Editing a nanobody against a Microgenomates nucleotide-binding protein

The starting design was a 113-residue nanobody that sat across helices, a strand and the adjoining loop of its target, a nucleotide-binding protein from the Microgenomates group.

Target sequence: MIRVVLDTNVLISALISKSSAPQKLYRAFTKQRFLLIASPLILEEVEDVINRERLIKYHKLTPKQRRIMEQLAELSYVVLGTVSSEELVVQRDPEDDKFLWCAIEGKADYIISGDHHLLDLKEYEGVKILSPHDFLTILEKNQ

Starting design: DVQLQASGGGSVQAGGSLRLSCVASQNISTFLFMGWYRQVPGSQRERVALIFNDRTDYAGSVEGRFTISRDNAKNSIYLQMNNLKPEDSAVYYCRALLYLSYWGQGTQVTVSS

In silico complex, binder last:
Amino acid sequence: MIRVVLDTNVLISALISKSSAPQKLYRAFTKQRFLLIASPLILEEVEDVINRERLIKYHKLTPKQRRIMEQLAELSYVVLGTVSSEELVVQRDPEDDKFLWCAIEGKADYIISGDHHLLDLKEYEGVKILSPHDFLTILEKNQ
Amino acid sequence: DVQLQASGGGSVQAGGSLRLSCVASQNISTFLFMGWYRQVPGSQRERVALIFNDRTDYAGSVEGRFTISRDNAKNSIYLQMNNLKPEDSAVYYCRALLYLSYWGQGTQVTVSS
């Protein structure tokens, strides 16, 4: 099974966007055409983004948002998050290093990102970095 | 259902210290992470510190001054806050992620000049 890290924007787009390409990615995820690899830092960011209107008095996700987080927990492989590096790899956007660490710890085949800082690396320690478009092409070739 | 009880807030002069506690209703080793967040009225909640497995992560503004720790026997995490500054004044919340997040009620920290 293909093991994949999605950057936060790609993952959020797949989970909530009504557009055709994000929906193809979401269907592939729910049908286990690939295994989503995640980490505690990635899941924190995902929950925060989908609940961005949250104030202190709104401690509860909507039913749709709750279902999204439940699907992530059920269908994802969540690494312990113990792999890291003291040296920054993505110097222009150091917060992107969490996707590299997650991919290494989870032995991912791909990191999927639209971020040029990540895409310009092309590969990191055996993990290939692809655009969402290129990844969907791979999934479509594999039936 | 998971419940979190945060405590230890209060008023202190700049340069002082406070220790926050958060007690969970279940074994904290079952969470993917726990952490501390803070919020000033009218702003979004911001992360202060996370703890998961053998790793901690801090906001840059508190690194070197704040220390998150846990005690599995007491189902608790702590935030030791040293060298407090007026800009640290906020309501502090603990968070625990299982399959979704659970939040404690806030505890107010007020740092005066």
């Amino acid at each position: 099974m293909i093991r994949v890290v999605l950057d936060t924007n790609v993952l959020i787009s797949a989970l909530i966007s009504k557009s055709s390409a994000p929906q193809k990615l979401y269907r592939a995820f729910t049908k286990q055409r690939f295994l989503l690899i995640a980490s505690p830092l990635i899941l924190e960011e995902v929950e925060d983004v989908i609940n961005r209107e949250r104030l202190i008095k709104y401690h509860k996700l909507t039913p749709k948002q709750r279902r999204i987080m439940e699907q992530l927990a059920e269908l994802s492989y969540v690494v312990l998050g113990t792999v890291s590096s003291e040296e920054l790899v993505v110097q222009r956007d150091p917060e992107d290093d969490k996707f590299l660490w997650c991919a290494i710890e989870g032995k991912a085949d791909y990191i999927i990102s639209g971020d040029h800082h990540l895409l310009d690396l092309k590969e990191y320690e055996g993990v290939k970095i692809l655009s969402p478009h290129d990844f969907l092409t791979i999934l479509e070739k594999n039936q | 259902d998971v419940q979190l009880q945060a405590s230890g807030g209060g008023s202190v002069q700049a340069g002082g210290s406070l220790r926050l506690s958060c007690v969970a209703s279940q074994n904290i080793s079952t969470f993917l992470f726990m952490g501390w967040y803070r919020q000033v009225p009218g702003s979004q909640r911001e992360r202060v510190a996370l703890i998961f497995n053998d790793r901690t992560d801090y906001a840059g503004s508190v690194e070197g001054r704040f220390t998150i720790s846990r005690d599995n026997a007491k189902n608790s995490i702590y935030l030791q806050m040293n060298n407090l500054k007026p800009e640290d004044s906020a309501v502090y919340y603990c968070r625990a992620l299982l399959y979704l997040s659970y939040w404690g009620q806030g505890t107010q920290v007020t740092v005066s000049s």

All structures were computer models, and binding effects were predicted from their interfaces rather than measured. Numbering is sequential along each chain, with no antibody scheme.

The binder met an acidic helix, where framework residues Tyr37 and Arg47 engaged target Glu44. In CDR3, Arg95 formed salt bridges with target Glu44, Glu47 and Asp48, and Ser101 hydrogen-bonded to target Glu47. CDR1 and CDR2 covered a more hydrophobic surface around target Pro40, Val78 and Leu80.

Mutant 1. For the F33K/F52L/N53D variant, predicted binding strength shrank. Binder Phe33 and Phe52 had both rested on target Pro40, and binder Asn53 had hydrogen-bonded to the backbone of target Leu80. The mutant could not be placed reliably, but new charges may have suited this nonpolar patch poorly.

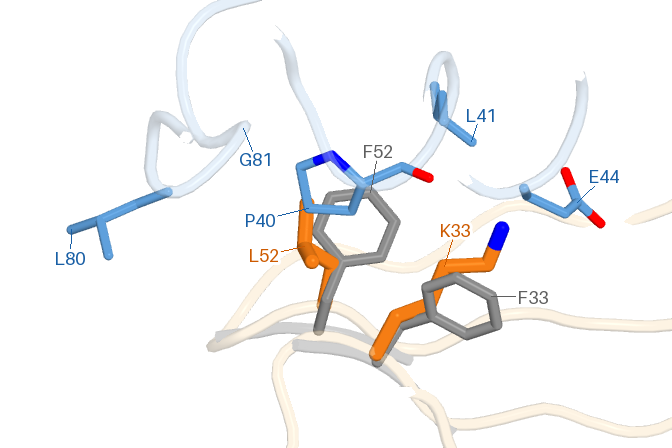
F52L/F33K on the earlier pose, with old side chains gray, new ones orange, and target residues including Pro40 and Glu44 blue. Dashes in these pictures mark polar contacts in a single prediction; only those that persist from model to model count as bonds in the text.

Mutant 2. Compared with the starting design, the binder carrying L50V/L100V showed a loss of predicted affinity. Binder Leu50 had only grazed the target, while Leu100 lay against target Arg66. The shorter valines may have lacked reach, though no dependable structure confirmed this.

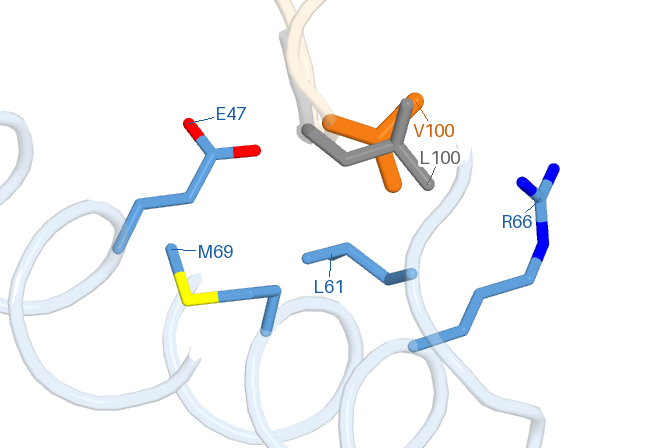
L100V on the earlier pose, near target Leu61 and Arg66.

Mutant 3. R95L/L100I made modelled binding weaker. The new arrangement was uncertain, but leucine could not reproduce binder Arg95's salt bridges to the acidic helix. That likely cost could not be separated from the isoleucine's effect.

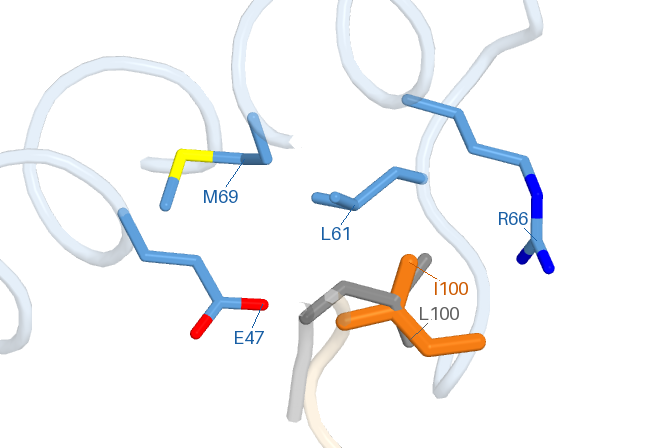
L100I on the earlier pose, near target Glu47, Leu61 and Arg66.

Mutant 4. Grafting N53I/L97M/L100H onto the starting design loosened its predicted grip. Isoleucine lacked the amide that had linked binder Asn53 to target Leu80, and the binder leucines against target Leu43 and Arg66 were both replaced. Without a settled pose, the cause stayed open.

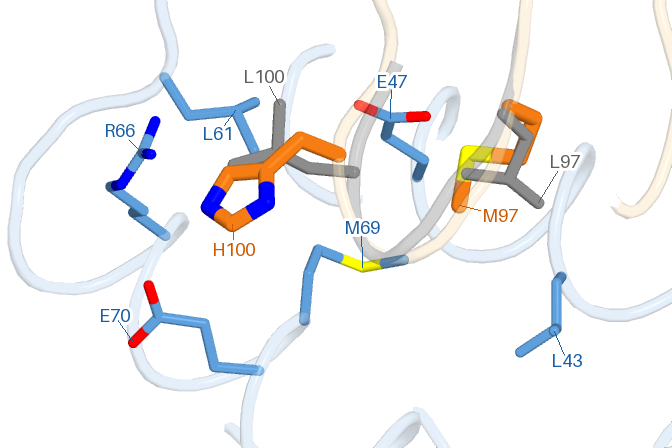
L100H/L97M on the earlier pose, near target Leu43 and Arg66.

Mutant 5. L50S/N53R/Y99M was expected to weaken binding. It removed binder Tyr99's ring from beside target Glu70 and substituted a long, charged side chain for the asparagine at target Leu80. The new contacts could not be established.

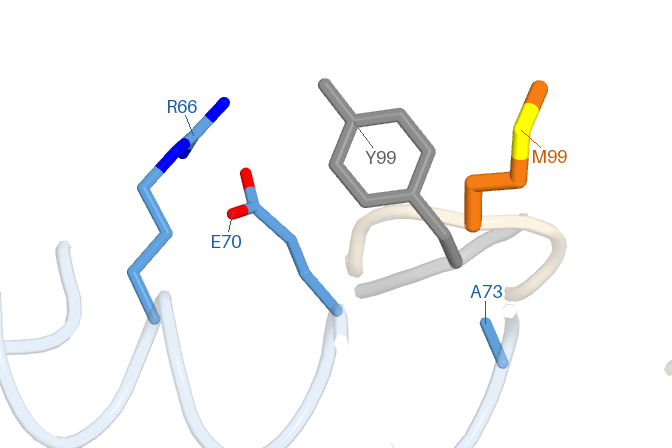
Y99M on the earlier pose, near target Arg66, Glu70 and Ala73.

Mutant 6. In the modelled complex, N53V/L100D/S101K was an affinity-reducing change. Binder Ser101 lost the hydroxyl that had bonded to target Glu47, and the new Asp100 may have been repelled by that same glutamate. The mutant's position was too uncertain to tell.

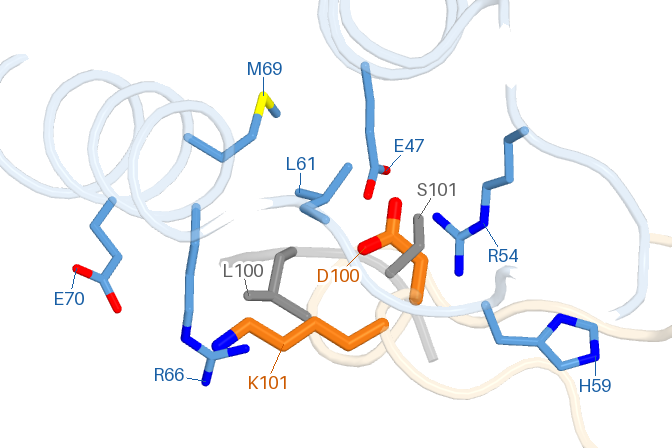
L100D/S101K on the earlier pose, near target Glu47, Arg54 and Arg66.

Mutant 7. For the L32I/F52L/R55A variant, predicted binding strength grew greatly, and it became the best design so far. The pose shifted: binder Ile32 reached target Leu43 and Ala73 as well as Val78, while binder Leu52 kept target Pro40 and exchanged Leu41 and Gly81 for Val78 and Leu80. Binder Ala55 rested on target Leu80, giving up the arginine's contacts with target Gly81 and Trp101.

Elsewhere, binder Leu50, Asp57 and Arg95 gained packing against target Pro40, Thr82 and Glu44, respectively. Binder Asn53 left target Leu80, and Arg95 lost its bridge to target Asp48. A closer hydrophobic fit probably outweighed the lost polar bonds, though no single edit could be credited. All three were carried forward.

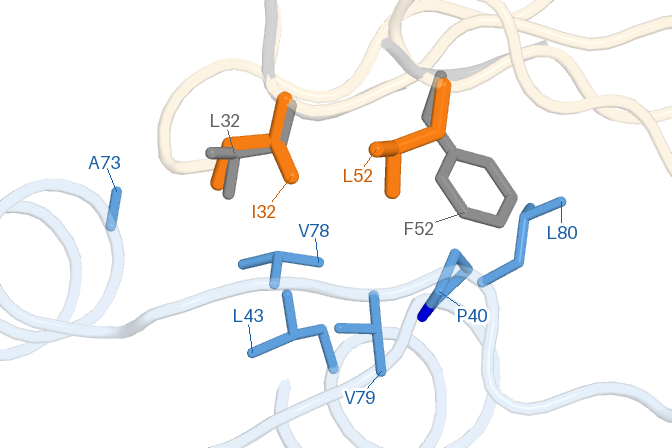
F52L/L32I with the old binder laid onto the new pose, near target Pro40, Leu43, Val78 and Leu80.

Mutant 8. Compared with the best design so far, the binder carrying T56F/D57Y/Y99W showed a large loss of predicted affinity. Binder Tyr99 had hydrogen-bonded to target Arg66 and lain against Met69 and Glu70, while binder Thr56 and Asp57 bordered target Leu80. Three bulkier side chains may have crowded these sites, but no reliable pose emerged.

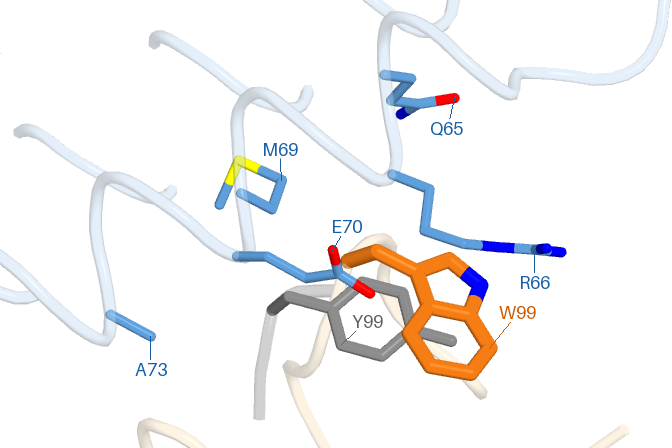
Y99W beside target Arg66, Met69 and Glu70.

Mutant 9. F33Q/L100N/S101W made computed binding much weaker. Polar amides replaced binder Phe33, which had covered target Pro40 and Glu44, and binder Leu100, which had touched target Glu47 and Leu61. Tryptophan also removed the serine hydroxyl. With the placement unresolved, any of these could have contributed.

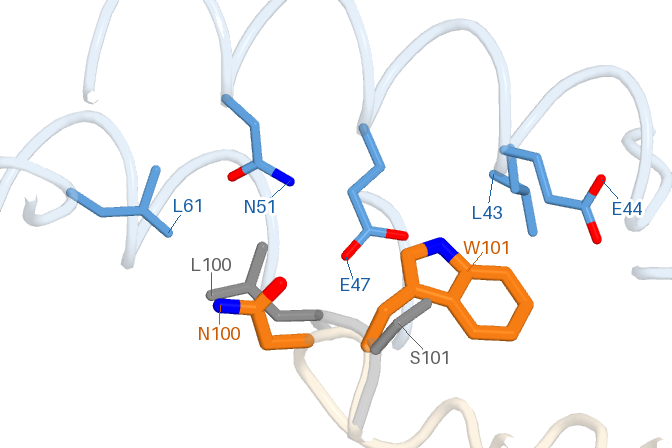
L100N/S101W on the earlier pose, near target Glu47 and Leu61.

Mutant 10. Grafting A55G/Y99S onto the best design so far greatly loosened its predicted grip. Both edits trimmed packing side chains, one at target Leu80 and the other at target Arg66, Met69 and Glu70. Lost contact surface was a plausible cause, although the new geometry was unclear.

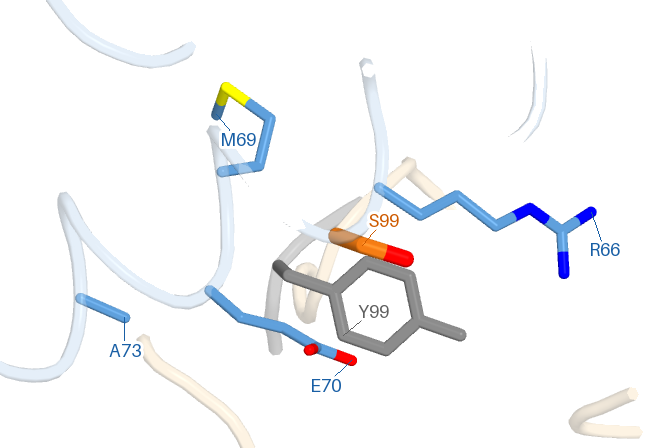
Y99S beside target Arg66, Met69 and Glu70.

Mutant 11. A55F/D57T was expected to weaken binding sharply. Both original binder residues had leaned on target Leu80, and the aspartate had also hydrogen-bonded to target Thr82. The model was inconclusive, but a phenyl ring may not have fitted where a methyl group had.

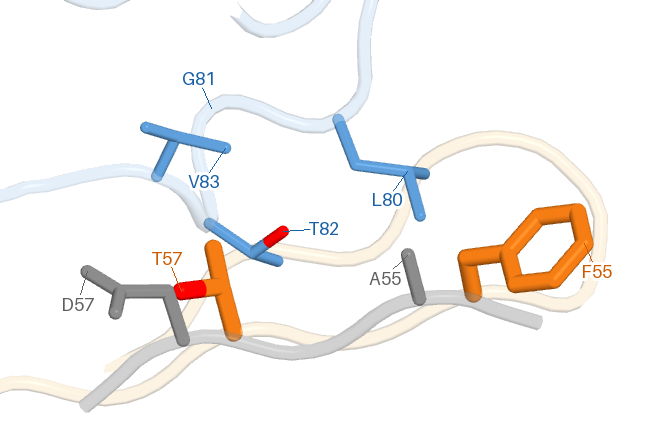
D57T/A55F beside target Leu80 and Thr82.

Mutant 12. In the modelled complex, L52F/R95K/S101N was a strongly affinity-reducing change. It restored the ring where binder Leu52 had met target Pro40, Val78 and Leu80, and altered both polar partners of target Glu47. No trustworthy pose explained the loss, but keeping a positive charge at binder position 95 did not prevent it.

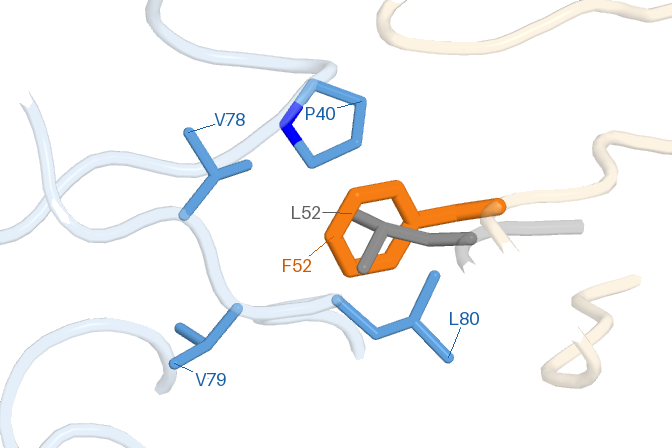
L52F beside target Pro40, Val78 and Leu80.

Mutant 13. For the R95A/L100R variant, predicted binding strength shrank steeply. Binder Ala95 made no lasting contact, so the salt bridges to target Glu44 and Glu47 vanished. Binder Arg100 merely brushed target Glu47 and lost the leucine's contact with target Leu61. An arginine elsewhere in the loop apparently could not stand in for Arg95.

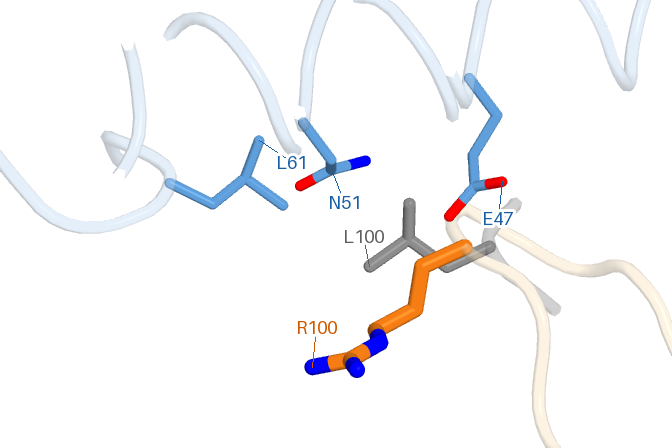
L100R beside target Glu47, Asn51 and Leu61.

Mutant 14. Compared with the best design so far, the binder carrying L52K/L100P showed a large loss of computed affinity. Lysine may have brought charge onto the nonpolar patch of target Pro40, Val78 and Leu80, and proline may have bent CDR3 near target Glu47. Neither idea could be checked against a firm structure.

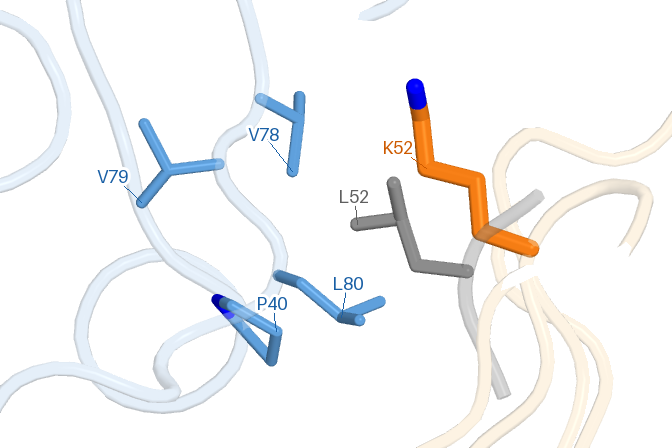
L52K beside target Pro40, Val78 and Leu80.

Mutant 15. R95N/L100E/S101K made predicted binding far weaker. New salt bridges did form, from binder Glu100 to target Arg54 and from binder Lys101 to target Glu47 and Asp48. However, binder Asn95 held no stable contact, and Glu100 sat near the like charge of target Glu47. Binder Leu52 also left target Pro40, and Tyr99 lost its hydrogen bond to target Arg66. The new pairs seemingly could not repay these costs.

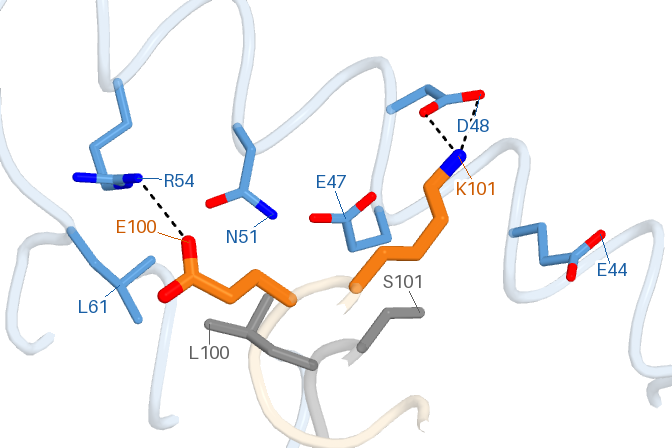
L100E/S101K beside target Glu47, Asp48 and Arg54.

Mutant 16. Grafting I32V/L100F/S101R onto the best design so far loosened its modelled grip severely. Valine shortened the side chain spanning target Leu43, Ala73 and Val78, while the other edits added bulk near target Glu47. The binder's placement was doubtful, leaving the loss unexplained.

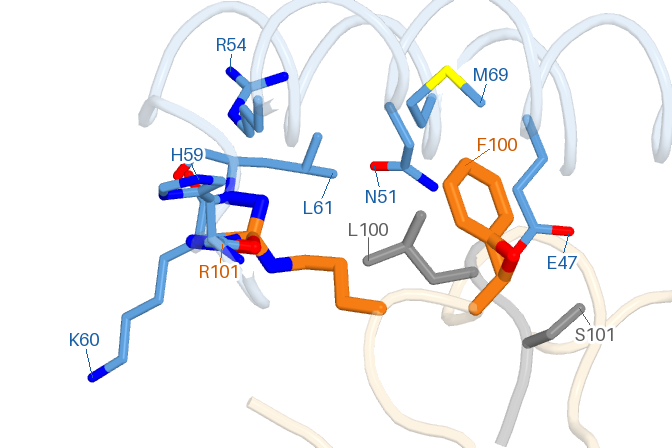
L100F/S101R beside target Glu47, Arg54 and Leu61.

Mutant 17. T56I/D57Y was expected to weaken binding greatly. Binder Thr56 had skimmed target Leu80, and Asp57 had contacted target Leu80 and Thr82. As in mutant 8, no convincing pose emerged, and larger residues may have crowded this target loop.

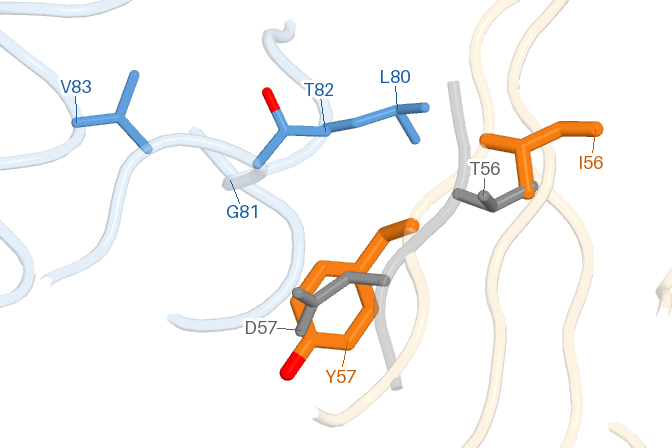
D57Y/T56I beside target Leu80, Thr82 and Val83.

Mutant 18. In the modelled complex, D57A/L97F was a strongly affinity-enhancing change, and both edits were kept. Binder Ala57 stayed against target Leu80 without the aspartate's hydrogen bond to target Thr82, so that bond was dispensable here. Binder Phe97 retained target Leu43 and also reached target Glu47. The ring may have filled more space, and removing a carboxylate may have eased burial beside a leucine, but neither edit was tested alone.

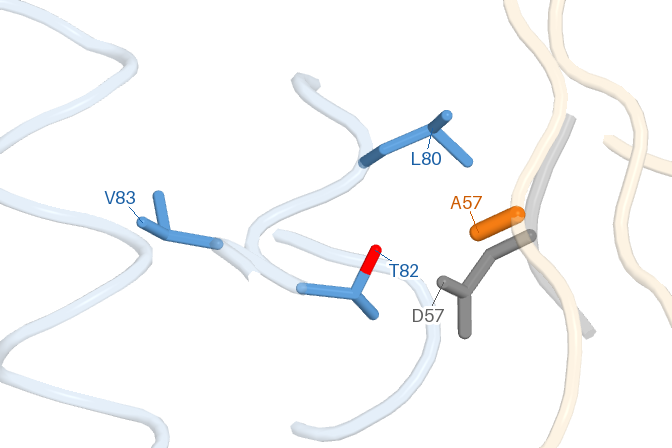
D57A beside target Leu80, Thr82 and Val83.

The best design overall was mutant 18, carrying L32I/F52L/R55A/D57A/L97F. Its interface was modelled with confidence, and it was predicted to bind far better than the start.

Final design: DVQLQASGGGSVQAGGSLRLSCVASQNISTFIFMGWYRQVPGSQRERVALILNDATAYAGSVEGRFTISRDNAKNSIYLQMNNLKPEDSAVYYCRAFLYLSYWGQGTQVTVSS

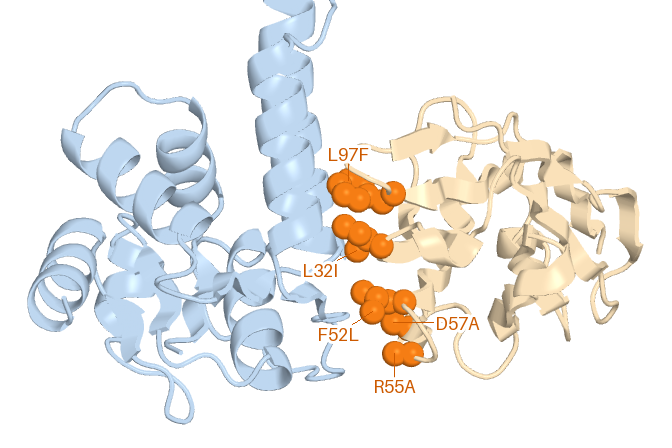
The final complex, with the target pale blue, the binder pale orange and the side chains changed from the start as orange spheres.

The predictions favored a binder that matched the target's acidic helix with charged and polar groups: Tyr37 and Arg47 at target Glu44, Arg95 bridging target Glu44 and Glu47, and Ser101 at target Glu47. Over target Pro40, Val78 and Leu80, they favored nonpolar binder residues, namely Ile32, Phe33, Leu50 and Leu52, with small alanines at 55 and 57. In CDR3, they favored Phe97 on target Leu43, Tyr99 along target Arg66, Met69 and Glu70, and Leu100 on target Leu61.

Because edits always came in groups, these preferences remained inferences. The predictions argued against replacing binder Arg95, Tyr99, Leu100 or Ser101, putting charge on the hydrophobic patch, or adding bulk at binder positions 55 to 57.